# Design review: a minibinder against a thioredoxin domain-containing protein

The target was a thioredoxin domain-containing protein from Acidithiobacillaceae.

Target sequence: MVQKVSELGFWQRMSESRDWVILFFSSAGCASCKHWRRLLSEYERQRSDLVVWEVDAGIDMGLTREFEVYHLPALFLFRDGRYQRPIQVEARLPALDAWLKAREQWPAEELP

Starting binder sequence: SPQEELAVRLSGELEEAARQFRRARRAGVGVPEARRRAQEALAELQRRKPLPLPRFVELAVENAEQFLRNN

Predicted structure:
């Protein structure tokens, strides 16, 4: 089960991470989010160096606004506590894995 | 400790300034207040020398410096 997070202490907690973090914005009414949650839960089990953090965009308006999330699902990549880039890839595990591996050495982007 | 509390407060000021920068940039308006707040918080961190800095403060400083360079 992917880990739920909120605005409280978010940046402090993120700063303590040494992993790849996929920040996943979802809501209860988002059908494609349910599929992504299953996919992300499986990916997290395959990689000990990666964790998934889920934000309920219907409840946590602070983080949702901070990341300028207007459409769900929204996914963002962090590494070692630093924002990398938005994740824009087909909702299939091999596609996500190839996408991430191809970009591990790319320079980080500015926070949205 | 008092130094850790100061570092948390100043990192919060840096994070808020960065948010104000991003919001103003998207709205197409100037950001003199956000720039001032970031510059003041960075100057206070430098003056106070609350060392060693917790990692989240170091990362907030990095983000603020990047925004000031780019805007």
């Amino acid at each position: 089960m992917v880990q739920k997070v909120s605005e409280l202490g978010f940046w402090q907690r993120m700063s303590e991470s040494r992993d790849w973090v996929i920040l996943f914005f979802s809501s209860a009414g988002c059908a494609s989010c349910k599929h992504w949650r299953r996919l992300l839960s499986e990916y997290e089990r395959q990689r000990s160096d990666l964790v998934v953090w889920e934000v309920d965009a219907g409840i946590d308006m602070g983080l949702t606004r901070e990341f300028e999330v207007y459409h769900l699902p929204a996914l963002f990549l962090f590494r070692d506590g630093r924002y990398q880039r938005p994740i824009q890839v087909e909702a299939r595990l091999p596609a996500l894995d190839a996408w991430l591996k191809a970009r591990e050495q790319w320079p980080a982007e500015e926070l949205p | 400790s008092p130094q850790e509390e100061l570092a948390v407060r100043l990192s919060g000021e840096l994070e808020e300034a960065a948010r104000q920068f991003r919001r103003a940039r998207r709205a197409g308006v100037g950001v003199p207040e956000a720039r001032r707040r970031a510059q003041e918080a960075l100057a206070e961190l430098q003056r106070r020398k609350p060392l060693p800095l917790p990692r989240f403060v170091e990362l907030a400083v990095e983000n603020a410096e990047q925004f000031l360079r780019n805007n």

All structures and binding changes described here were computed from predicted interfaces, and none was measured.

## 1. Arg9→Glu

Our calculations indicated that Arg9→Glu disfavored complex formation with the target. The mutation reversed a charge in the binder's first helix. Neither the start nor the mutant could be placed reliably on the target, so no contact explained the decline. The starting design remained the current lead.

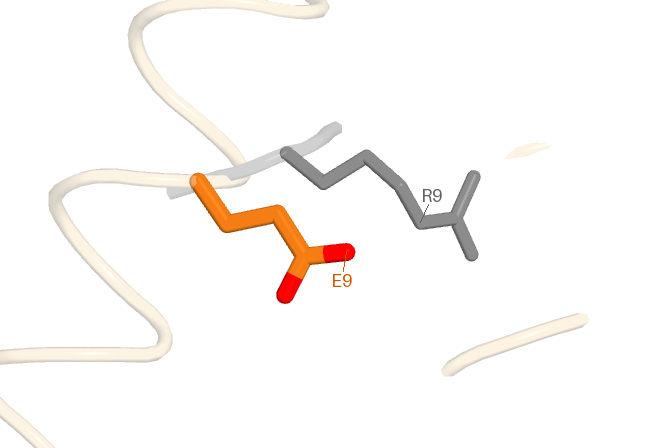
Arg9→Glu, with the old binder laid onto the new pose, the old side chain gray and the new one orange; target residues, blue in close-ups, are too distant to appear. Dashes in these pictures mark polar contacts in a single prediction; a bond that most other predictions lack is treated as absent in the text.

## 2. Glu13→Ala

Swapped into the current lead, Glu13→Ala was predicted to impair binding. It trimmed an acidic side chain on helix 1 to a methyl group. The binding geometry was uncertain before and after, leaving the cause open, and the mutation was dropped.

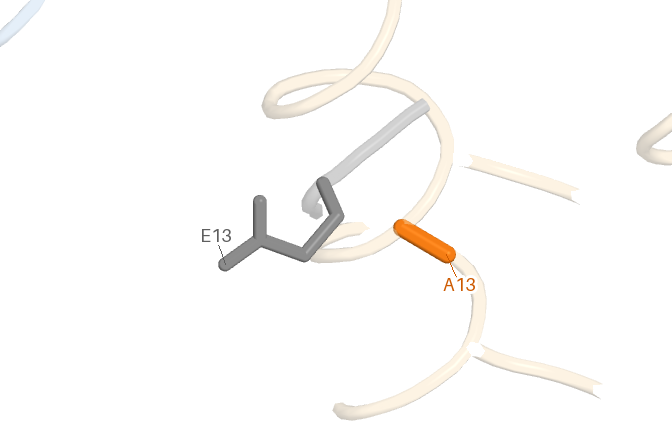
Glu13→Ala, with the old binder laid onto the new pose and no target residue near enough to draw.

## 3. Arg25→Lys and Phe56→His

The computed consequence of Arg25→Lys with Phe56→His was weakened binding. The first mutation kept a positive charge on helix 1, while the second put a smaller, more polar ring on helix 3. With no dependable model of either complex, the loss could not be traced to a contact. Neither mutation was kept.

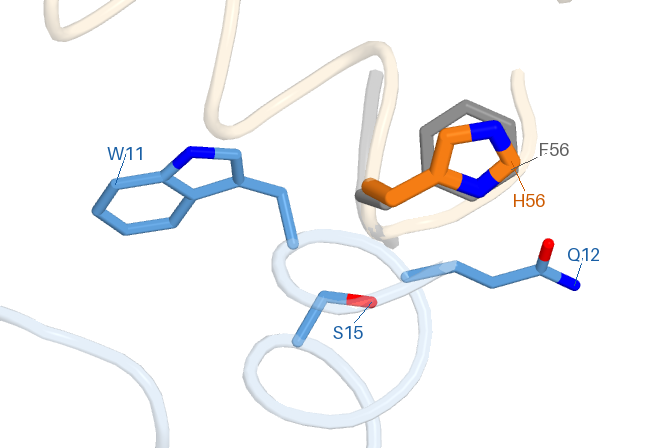
Phe56→His, shown with target Trp11, Gln12 and Ser15.

## 4. Gln66→Asn

The Gln66→Asn mutant was expected to bind about as well as the current lead. This helix 3 residue kept its amide but lost a methylene, and the resulting asparagine made no persistent contact with the target. A shorter neutral side chain apparently offered nothing new, so Gln66 stayed.

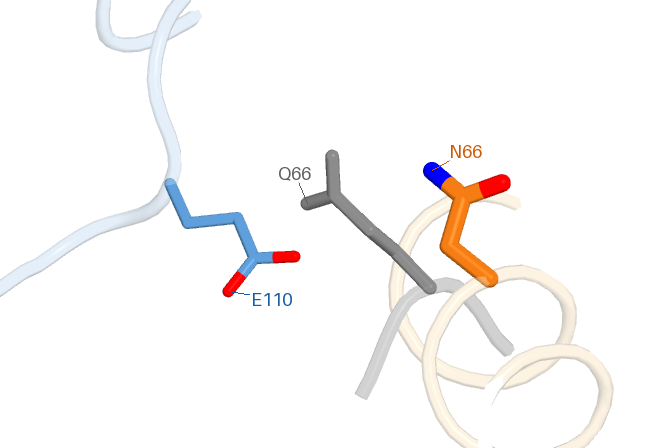
Gln66→Asn, shown with target Glu110.

## 5. Glu15→Arg

Applied to the current lead, Glu15→Arg favored binding in the model. The binder now took up a well-defined position, with Arg15 on helix 1 resting against target Trp11. Arginine's long chain and flat, positive tip suit an electron-rich indole ring better than a carboxylate does, which may explain the gain. This mutant became the current lead.

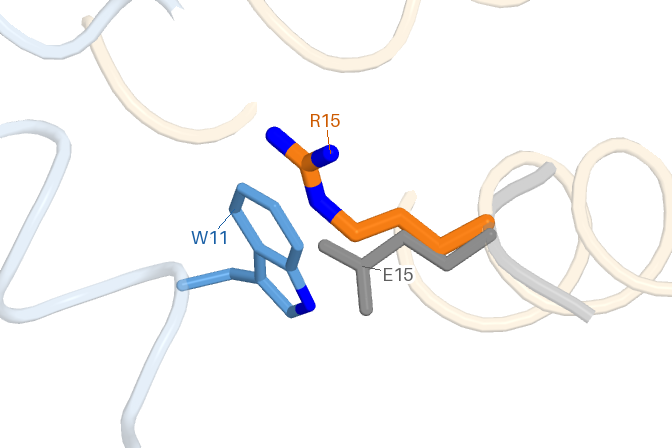
Glu15→Arg, shown with target Trp11.

## 6. Arg55→Gly and Leu59→Glu

According to our calculations, Arg55→Gly with Leu59→Glu disfavored complex formation. On the lead's helix 3, Arg55 formed a salt bridge with target Asp80 and hydrogen-bonded to the backbone of target Ser15 and Asp80. Binder Leu59 lay against target Ser15, Gly81 and Arg82.

The mutant had no reliable placement. Glycine removed a side chain and may have loosened the helix, while glutamate put a charge where a nonpolar group had fitted. Either could have been responsible, and both were discarded.

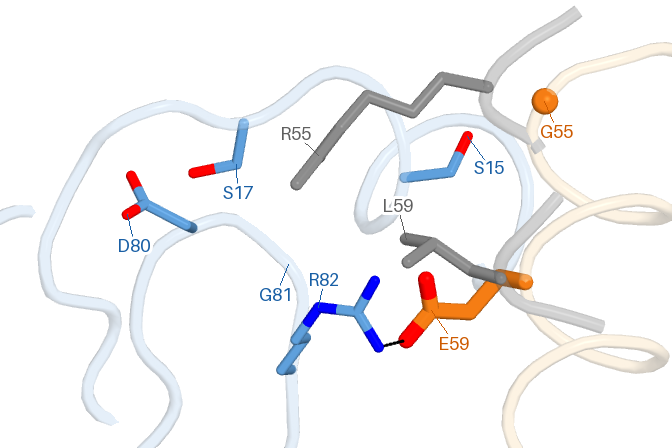
Arg55→Gly and Leu59→Glu, shown with target Ser15, Ser17, Asp80, Gly81 and Arg82.

## 7. Arg15→Gly

Introduced into the current lead, Arg15→Gly severely impaired predicted binding. Glycine left no side chain to cover target Trp11, and the complex became poorly defined again. This suggested that the earlier gain had come from arginine's presence, beyond the mere removal of glutamate, although glycine's low helix propensity may have added to the loss. The binder kept Arg15.

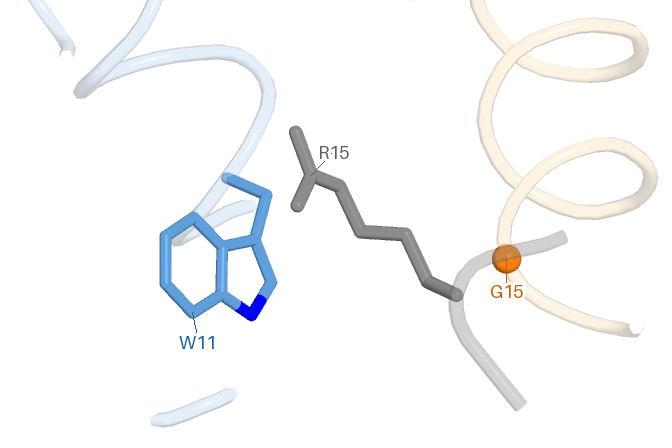
Arg15→Gly, with the mutant laid onto the earlier design's pose beside target Trp11.

## 8. Arg55→Asn and Asn70→Tyr

The modelled consequence of Arg55→Asn with Asn70→Tyr was weaker binding. Binder Asn55 still hydrogen-bonded to the backbone of target Ser15 but lacked arginine's hold on target Asp80. In the binder's terminal loop, Asn70 had hydrogen-bonded to target Glu110, whereas tyrosine found no lasting partner.

The binder also shifted, and its Arg19 traded a salt bridge with target Glu66 for one with Glu68, coming close to the like-charged target Arg65. Lost polar contacts at either mutated site could have caused the decline, and the pair was not carried forward.

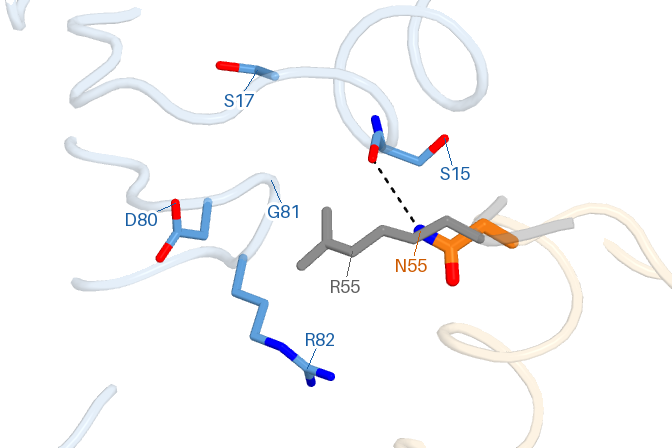
Arg55→Asn, shown with target Ser15, Ser17, Asp80, Gly81 and Arg82.

## 9. Arg26→Phe

The Arg26→Phe mutant was predicted to bind far less avidly than the current lead. Arg26, on binder helix 1, had leaned against target Glu68 and formed a salt bridge with it. Phenylalanine offers a carboxylate neither a positive charge nor a hydrogen-bond donor, a plausible reason why the mutant found no convincing position. Arg26 was retained.

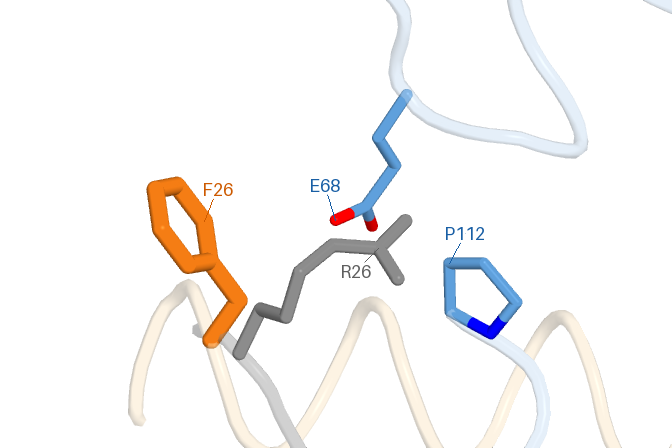
Arg26→Phe, shown with target Glu68 and Pro112.

## 10. Arg15→Leu and Arg55→His

Applied together, Arg15→Leu and Arg55→His strongly disfavored computed binding. They replaced the arginines that met target Trp11 and Asp80, and the binder's placement became uncertain. Leucine is nonpolar but cannot form a cation–π interaction, and histidine is shorter than arginine and mostly uncharged. Their separate shares of the loss were unknown, and the lead was unchanged.

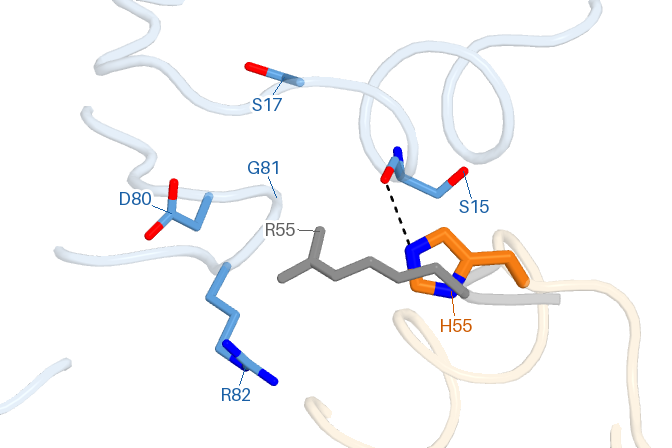
Arg55→His, shown with target Ser15, Ser17, Asp80, Gly81 and Arg82.

## 11. Leu59→Ile and Gln66→Arg

Our calculations indicated that Leu59→Ile with Gln66→Arg greatly favored complex formation. Binder Ile59 stayed against target Ser15 and Arg82 but no longer met Gly81. Further along helix 3, Gln66 had only rested on target Glu110, whereas Arg66 formed a salt bridge with it.

Helix 1 adjusted too. Binder Arg15 gained a salt bridge with target Glu66, and binder Arg19 switched from that residue to target Glu68, approaching target Arg65. Binder Arg25 lost its bridge to target Glu110, and binder Arg26 its packing against target Glu68. The new charge pairs were a plausible source of the gain, but this mutant alone could not separate the mutations. Both entered the current lead.

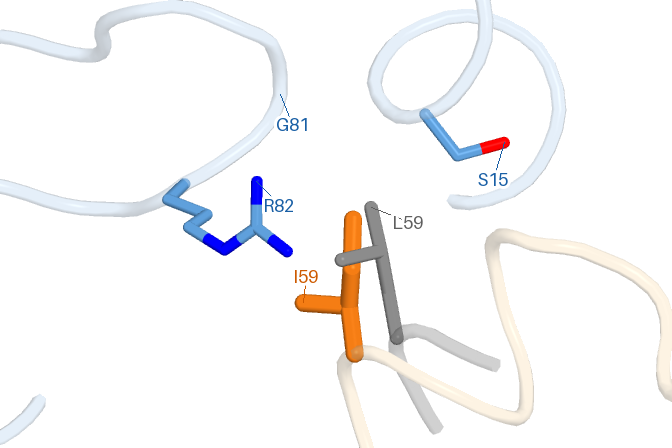
Leu59→Ile, shown with target Ser15, Gly81 and Arg82.

## 12. Arg55→Glu

Swapped into the current lead, Arg55→Glu sharply impaired modelled binding. Binder Arg55 had bridged to target Asp80 and hydrogen-bonded to the target backbone, though it also sat near the positive target residues Arg18 and Arg82. With glutamate, no trustworthy arrangement emerged. The site held charges of both signs, and the contacts alone did not establish why the loss was so large. The mutation was dropped.

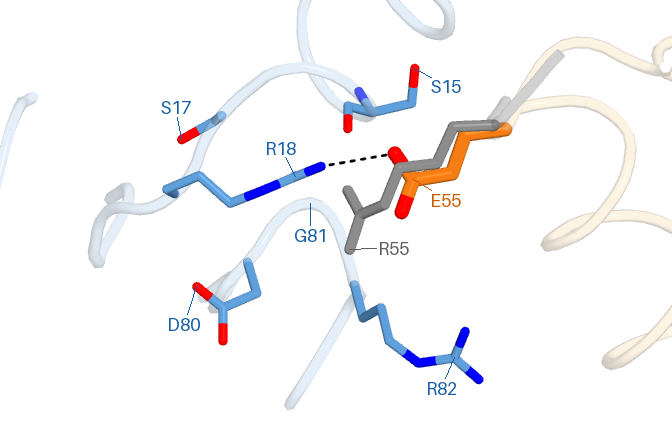
Arg55→Glu, shown with target Ser15, Ser17, Arg18, Asp80, Gly81 and Arg82.

## 13. Phe67→Ser

The predicted consequence of Phe67→Ser was strengthened binding. Phe67, late in binder helix 3, had pressed a nonpolar ring against target Glu110, and serine hydrogen-bonded to that residue instead. A small hydroxyl probably suited the carboxylate better and may have left room for neighboring side chains.

Elsewhere, binder Arg25 regained its salt bridge with target Glu110, binder Asn63 settled against target Leu111, and binder Arg23 hydrogen-bonded to target Tyr70. Binder Arg19 was also no longer close to target Arg65. This mutant became the current lead.

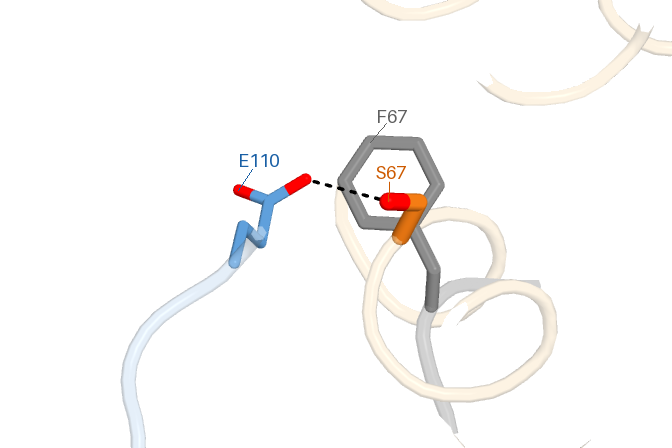
Phe67→Ser, shown with target Glu110.

## 14. Pro32→Ala

The Pro32→Ala mutant was expected to bind about as well as the current lead. Neither side chain engaged the target consistently from this position in helix 2, which probably explained the indifference. Binder Arg19 moved back near target Arg65 without evident cost. The lead kept Pro32.

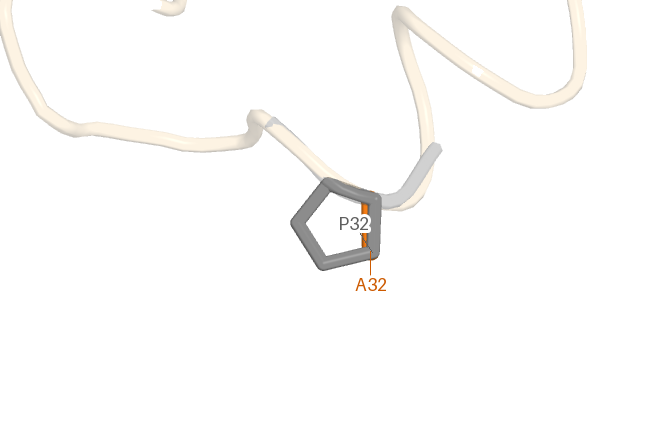
Pro32→Ala, with no target residue close enough to draw.

## 15. Ile59→Leu

Applied to the current lead, Ile59→Leu was computed to be binding-neutral. In this background both isomers lay against target Ser15, Gly81 and Arg82, and the mutant added packing between binder Glu62 and target Arg82. Because restoring leucine made little difference, Gln66→Arg was the likelier source of the large gain in mutant 11. Ile59 stayed in the lead.

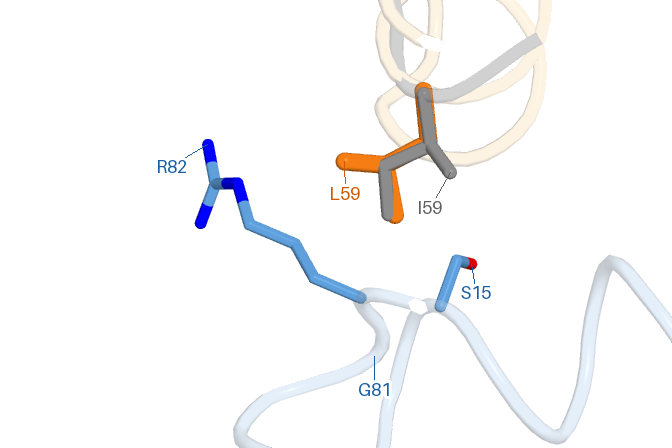
Ile59→Leu, shown with target Ser15, Gly81 and Arg82.

## 16. Arg22→Glu and Phe56→Trp

In our calculations, Arg22→Glu with Phe56→Trp heavily disfavored complex formation. Binder Arg22 had lain along target Leu111 and Pro112 and hydrogen-bonded to their backbone, while binder Phe56 had rested on target Gln12. The mutant could not be positioned with confidence.

Glutamate cannot donate arginine's hydrogen bonds and may have been repelled by the acidic end of the target chain. Tryptophan may also have been too bulky for its site. Neither effect was isolated, and both mutations were rejected.

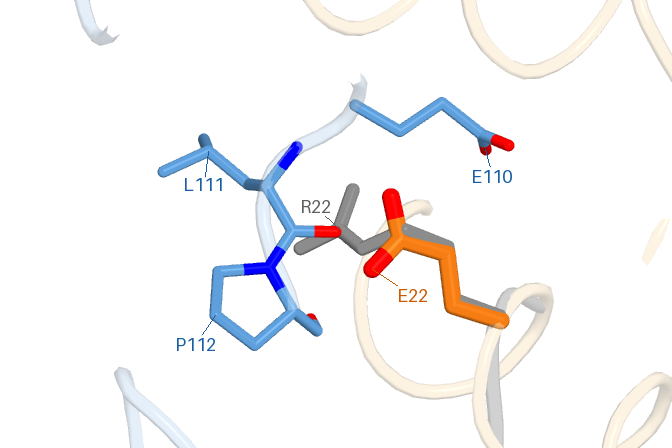
Arg22→Glu, with the mutant laid onto the earlier design's pose beside target Glu110, Leu111 and Pro112.

## 17. Arg55→Asp

Introduced into the current lead, Arg55→Asp left predicted binding essentially unaltered. Aspartate only grazed target Ser15, giving up arginine's backbone hydrogen bonds and its salt bridge with target Asp80. Relief of repulsion from target Arg18 and Arg82 may have offset this.

Glutamate should have offered similar relief, however, and it had fared far worse in an earlier lead that still carried Phe67. Side-chain length or the changed background may have mattered, but the contacts did not settle the question. The lead kept Arg55.

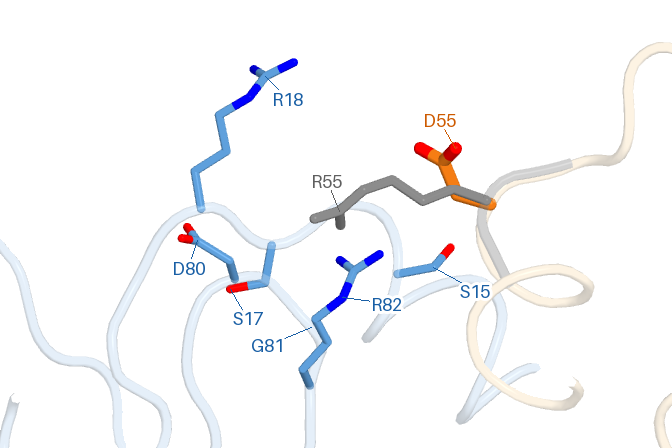
Arg55→Asp, shown with target Ser15, Ser17, Arg18, Asp80, Gly81 and Arg82.

## The final design

Mutant 13 was the best of the series, carrying Glu15→Arg, Leu59→Ile, Gln66→Arg and Phe67→Ser. It was predicted to bind far better than the start, with a confidently modelled interface.

Final binder sequence: SPQEELAVRLSGELREAARQFRRARRAGVGVPEARRRAQEALAELQRRKPLPLPRFVEIAVENAERSLRNN

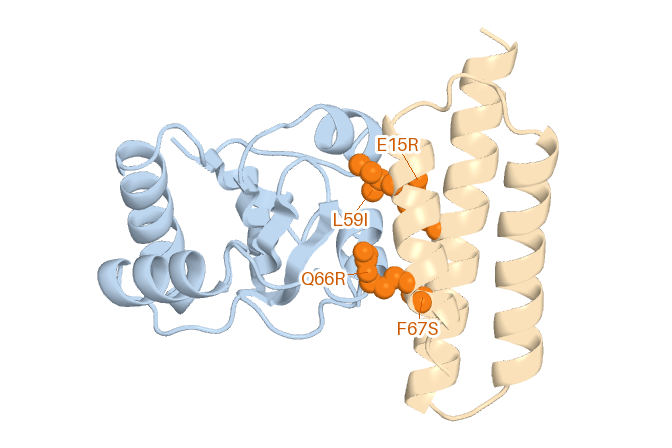
The whole final complex, with the target pale blue, the binder pale orange and the side chains that differ from the start as orange spheres.

## What this target wants from a binder

The predictions favored an arginine-rich face on helix 1. Binder Arg15 covered target Trp11 and paired with target Glu66, while binder Arg19, Arg23 and Arg26 converged on target Glu68. Binder Arg22 held the backbone of target Leu111 and Pro112, and binder Arg25 paired with target Glu110. Single mutations gave the clearest support for arginine at positions 15 and 26.

On helix 3, they favored positive or small polar side chains facing the target's acidic tail. In the final model, binder Arg66 lay against target Glu109 and Glu110, and binder Ser67 hydrogen-bonded to the latter, as did Asn70 in the following loop. Earlier in the helix, either leucine or isoleucine at position 59 suited the patch formed by target Ser15, Gly81 and Arg82. Flanking it, binder Phe56 rested on target Gln12 and binder Glu62 paired with target Arg82, although neither was varied alone.

The predictions argued against glutamate or glycine at binder position 15, phenylalanine at 26 or 67, and the combination of Glu22 with Trp56. Arg9→Glu and Glu13→Ala also fared worse in the starting design, for unexplained reasons. Position 55 followed no simple charge rule: arginine was a sound default, aspartate was tolerated in the final background, and glutamate was strongly disfavored where it was tried.